# Nanobody design against an alginate lyase domain-containing protein

The target is an alginate lyase domain-containing protein from Pararhizobium antarcticum.

Target sequence: MIAETATVIADLGSDPLVARDDRADIIAWLTEIGSDTIIYFETSAGPKTRRNNHRFWAGLALAQIGRFTNNDGFVDWAEETYNLGVCQIDENGMLPLELDRGGYARNYHVYALRPLLATQHVLEGLGRHPETHCPGAIDRLRTTTTMAIADDGFFERLTGLRQVALPDENTYVSALRLNRLFVF

Starting nanobody, numbered sequentially: DVQLVESGGGLVQPGGSLRLSCAYSGSISSIARLDWYRQAPGKERELVAGIMAKEINYADSTNYADSVKGRFTISRDSAKNTVYLQMNSLKPEDTAVYYCNAFVLANLKGYDYWGQGTQVTVSS

All structures here were modeled, so every binding effect is a prediction rather than a measurement.

## Round 1: K54L

If tested, K54L should come out about level with the starting design. Lys54, in the binder's CDR2, had no stable contact, and leucine only grazed the target's Met94, Leu99 and Leu158, probably too lightly to matter. The change was dropped.

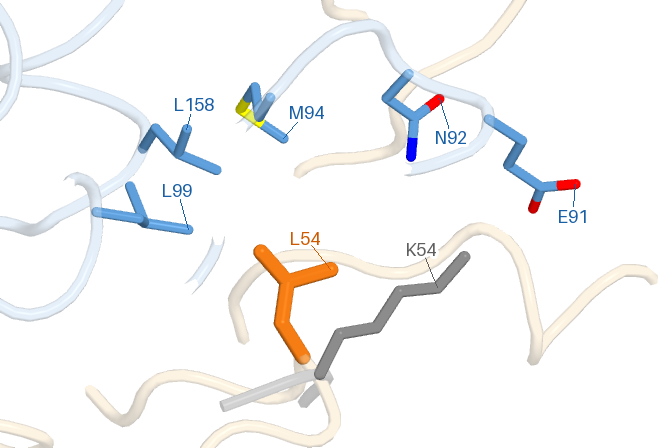
K54L near target Met94, Leu99 and Leu158, with the old side chain gray, the new one orange and target residues blue. In every panel, a dashed line is a polar contact in that particular model; the discussion ignores those that don't recur across predictions.

## Round 2: E55G

For the E55G variant, the interface was predicted to bind better. Neither residue at this CDR2 position held a contact, but others changed. Binder Met52 gained packing on target Leu158, and Lys54 on target Pro96 and Leu99. Packing was lost between binder Tyr58, Asn63 and Leu108 and target Asp100, Gly160 and Asn92, respectively.

Glycine's flexibility may have let the loop settle onto the hydrophobic patch. This became the working design.

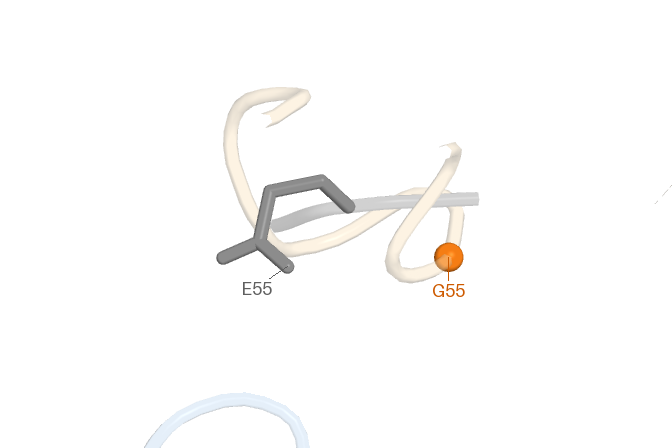
E55G, with the old binder laid onto the new pose and no target residue close enough to draw.

## Round 3: R33L, K54Y, N101Q, L108M

Here R33L, K54Y, N101Q and L108M were examined together, and predicted binding was greatly diminished. No reliable pose emerged.

In the working design, Arg33 (CDR1) hydrogen bonded to the backbone of target Leu158 and Thr159, and Lys54 formed a salt bridge with target Asp100. In CDR3, Asn101 hydrogen bonded to target Arg157 and Leu108 rested on target Thr143. Leucine cannot make Arg33's side-chain hydrogen bonds, but the blame could not be assigned to one change. All were discarded.

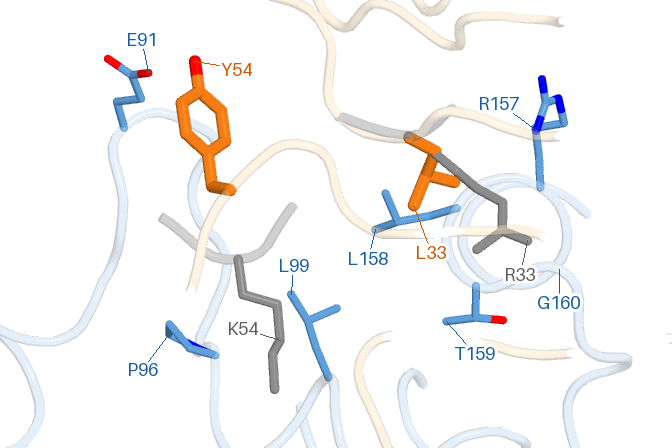
R33L and K54Y laid onto the earlier pose, near target Pro96, Leu99 and Arg157 to Gly160.

## Round 4: A53N

Against the target, the A53N variant was predicted to perform better than the working design. Neither alanine nor asparagine at this CDR2 position made a lasting contact, so the contacts did not explain the gain. The change was kept.

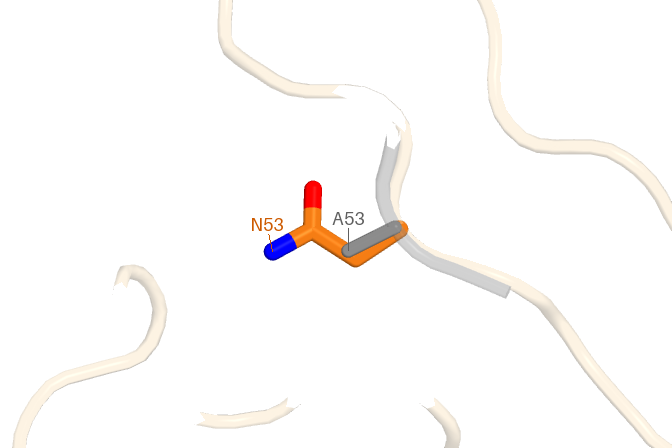
A53N, with no target residue close enough to draw.

## Round 5: L105V

L105V was tried next, and modeled binding dropped. Both side chains at this CDR3 position packed against target Asn92 and Phe154, and binder Phe103 even gained contact with target Leu158. The shorter valine may have filled the space less snugly. Leu105 stayed.

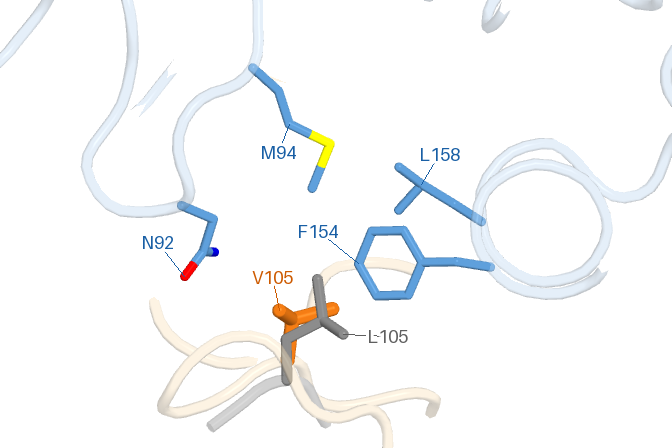
L105V beside target Asn92, Met94, Phe154 and Leu158.

## Round 6: R33H

If tested, R33H should fall far behind the working design. Arg33 had packed against target Leu158 and Thr159 and hydrogen bonded to their backbone, despite the like charge of target Arg157 nearby. Histidine gave no trustworthy pose, perhaps because its short, mostly neutral side chain could not serve those backbone carbonyls. Arg33 was retained.

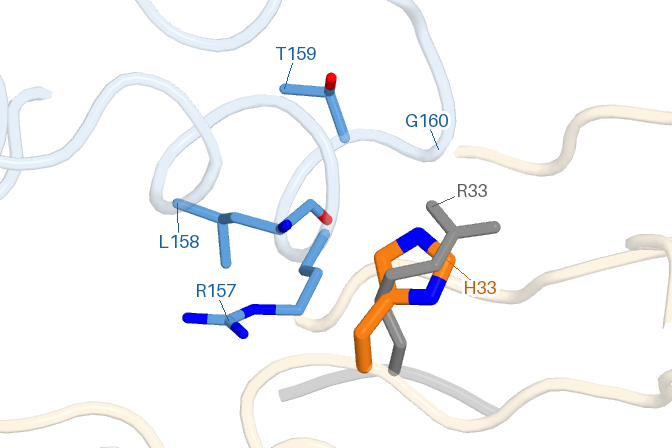
R33H beside target Arg157, Leu158, Thr159 and Gly160.

## Round 7: Y58S

For the Y58S variant, the interface was predicted to bind far worse. By now Tyr58, in CDR2, hydrogen bonded to target Gln88 and lay against target Pro96 and Leu97. Serine only brushed Pro96, and binder Ser61 lost its hydrogen bond to target Asp100. Binder Phe103 again picked up target Leu158.

Serine keeps a hydroxyl, so the ring's surface and reach were probably what mattered. The change was rejected.

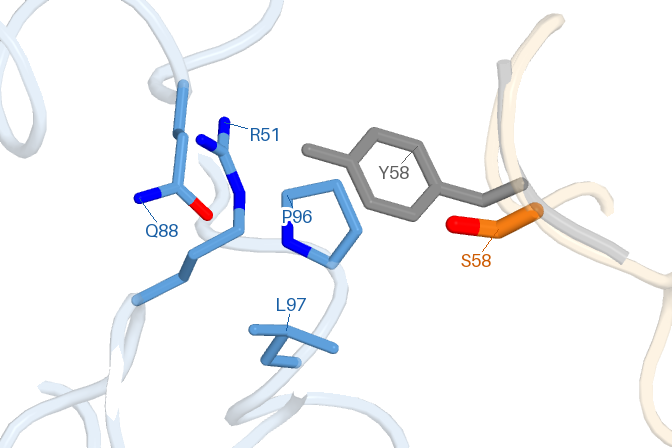
Y58S near target Gln88, Pro96 and Leu97.

## Round 8: L108G

Here L108G was examined, and it diminished predicted binding. Leu108 had been packing against target Asn92 and Thr144, whereas glycine made only glancing contact with target Met147. Removing the side chain likely uncovered this surface and loosened CDR3, which new packing of binder Phe103 on target Leu158 did not offset. Leu108 stayed.

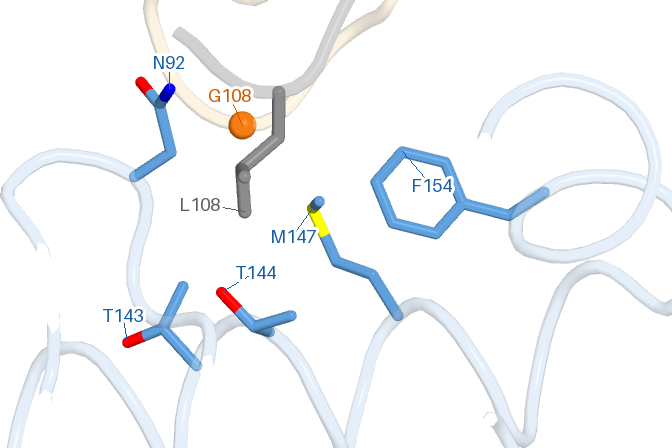
L108G near target Asn92, Thr143, Thr144 and Met147.

## Round 9: D35A

Against the target, the D35A variant was predicted to perform far worse than the working design. Asp35, in CDR1, had formed a salt bridge with target Arg157, and with alanine the model found no convincing pose. That charge pair appeared to be an anchor, so Asp35 was retained.

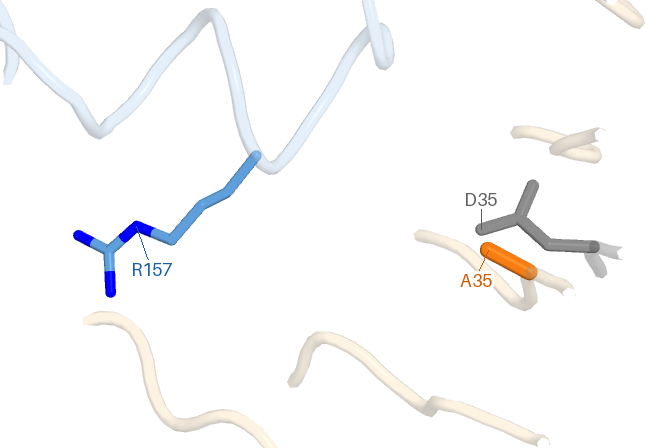
D35A beside target Arg157.

## Round 10: R33T, F103L, L105S, D112E

R33T, F103L, L105S and D112E were tried together, and modeled binding dropped steeply, leaving no dependable pose. Besides Arg33's backbone hydrogen bonds, the set disturbed CDR3, where Phe103 packed on target Arg157, Leu105 covered target Asn92 and Phe154, and Asp112 formed a salt bridge with Arg157.

Smaller side chains offer less packing, and glutamate places the same charge farther out, but these effects could not be separated. None was kept.

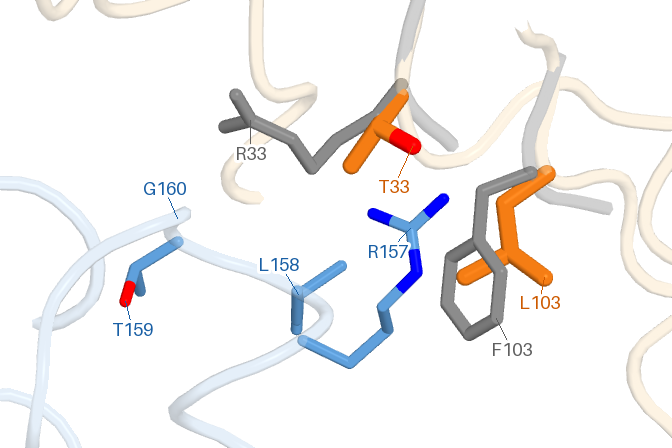
R33T and F103L laid onto the earlier pose, near target Arg157 to Gly160.

## Round 11: R33Q, N101E, F103Q, L108Y

If tested together, R33Q, N101E, F103Q and L108Y should come out far behind the working design. The model could not place this variant with confidence.

The set replaced Arg33 at the target backbone, Asn101 and Phe103 at target Arg157, and Leu108 at target Asn92 and Thr144. Glutamate might seem a natural partner for Arg157, but its own effect was hidden among the other changes. The working design stood.

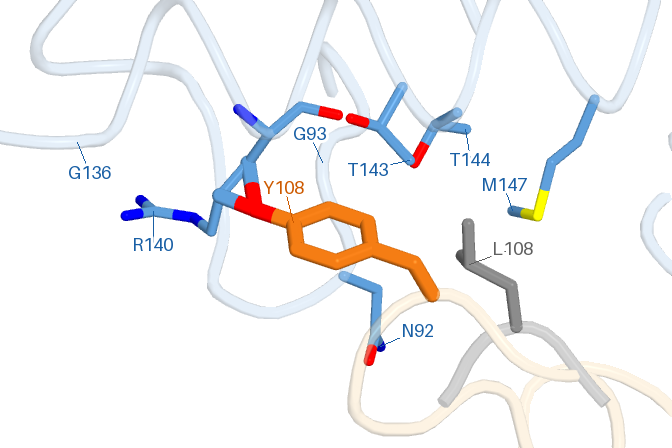
L108Y near target Asn92, Arg140, Thr143, Thr144 and Met147.

## Round 12: M52T

For the M52T variant, the interface was predicted to bind worse. Met52, in CDR2, had spanned target Leu99, Leu158 and Thr159. Threonine held no contact, and the pose shifted.

Binder Lys54 lost target Leu99 and its salt bridge to Asp100. Binder Tyr58 traded target Leu97 for Leu99, while Phe103 gained target Phe154 and Leu158. Methionine's long nonpolar chain seemed to hold the loop in place, and it stayed.

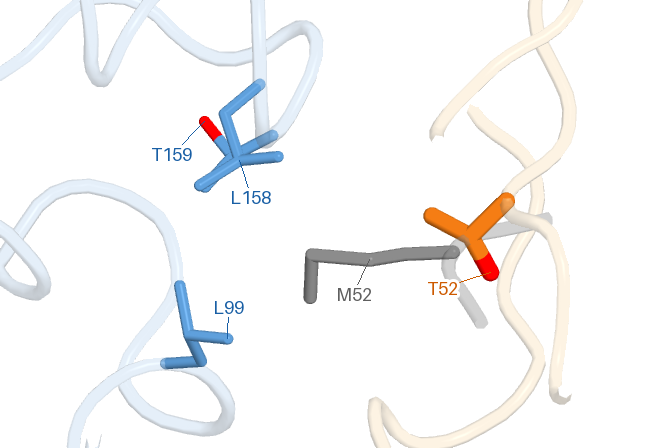
M52T near target Leu99, Leu158 and Thr159.

## Round 13: K54L

Here K54L was examined again, and predicted binding was enhanced. Lys54 had packed against target Pro96, Leu99 and Asp100, forming a salt bridge with the last. Leucine kept the packing without the bridge, and binder Phe103 gained target Leu158.

Unlike in round 1, position 54 already sat on this largely hydrophobic patch, as it had since E55G. Nonpolar packing there was presumably worth more than the charge pair. The change joined the working design.

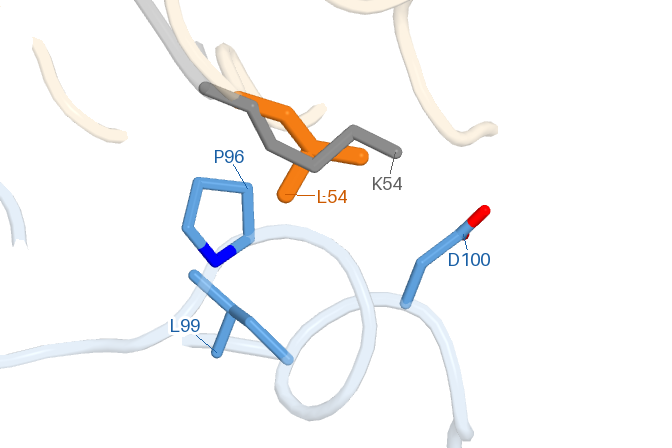
K54L against target Pro96, Leu99 and Asp100.

## Round 14: R33D

Against the target, the R33D variant was predicted to perform far worse than the working design. Arg33 had hydrogen bonded to the backbone of target Thr159, and aspartate produced no credible pose.

Reversing the charge might look attractive beside target Arg157. However, aspartate is short, cannot donate hydrogen bonds to carbonyls, and may have repelled the binder's own Asp35. It was discarded.

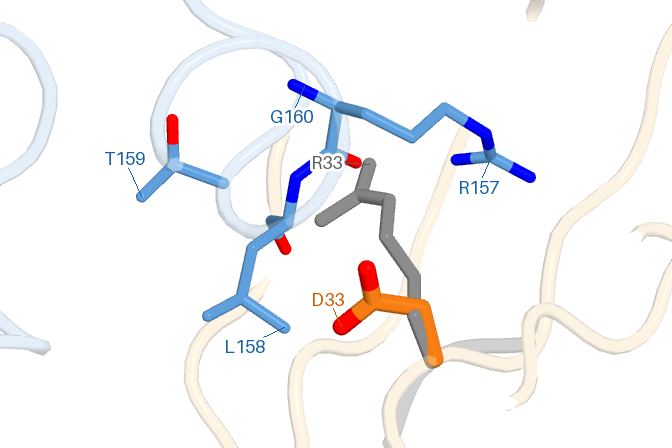
R33D laid onto the earlier pose, near target Arg157 to Gly160.

## Round 15: I28T, R33K, I56T, A106R

I28T, R33K, I56T and A106R were tried together, and modeled binding rose. Positions 28 (CDR1), 56 (CDR2) and 106 (CDR3) had no stable contact before or after. Where Arg33 had hydrogen bonded to the backbone of target Thr159, Lys33 bonded to that of Leu158 and packed against it, still close to Arg157. Binder Leu108 also gained target Thr143.

Lysine preserved a long, positive hydrogen bond donor, which may explain why it was tolerated, but no single change could be credited. All were kept.

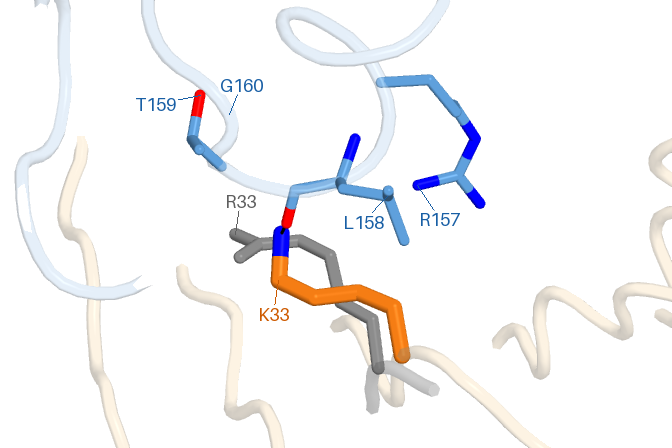
R33K beside target Arg157, Leu158, Thr159 and Gly160.

## What the target wants from a binder

The best design carried I28T, R33K, A53N, K54L, E55G, I56T and A106R. It had a confidently modeled interface and was predicted to bind far better than the start.

Final sequence: DVQLVESGGGLVQPGGSLRLSCAYSGSTSSIAKLDWYRQAPGKERELVAGIMNLGTNYADSTNYADSVKGRFTISRDSAKNTVYLQMNSLKPEDTAVYYCNAFVLRNLKGYDYWGQGTQVTVSS

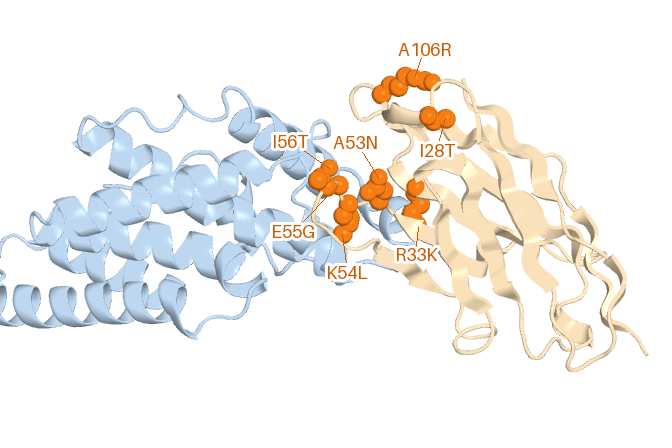
The final complex, with the target pale blue, the binder pale orange and side chains that differ from the start as orange spheres.

The predictions favor surrounding target Arg157 with salt bridges from binder Asp35 and Asp112, a hydrogen bond from Asn101 and packing from Phe103, although only Asp35 was tested alone. At binder position 33, they favor arginine or lysine reaching the target backbone around Leu158 and Thr159, despite the nearby positive charge.

In CDR2, they favor Met52 across target Leu99, Leu158 and Thr159, Leu54 on target Pro96, Leu99 and Asp100, and Tyr58 on target Pro96 and Leu97 with its hydroxyl at Gln88. Glycine at 55 and asparagine at 53 are favored without contacts of their own. In CDR3, the preference is for Leu105 on target Asn92 and Phe154, and Leu108 on target Thr143, Thr144 and Met147.

The predictions argue against removing the acid at binder position 35, placing histidine or aspartate at 33, or shrinking the side chains at 52, 58, 105 or 108.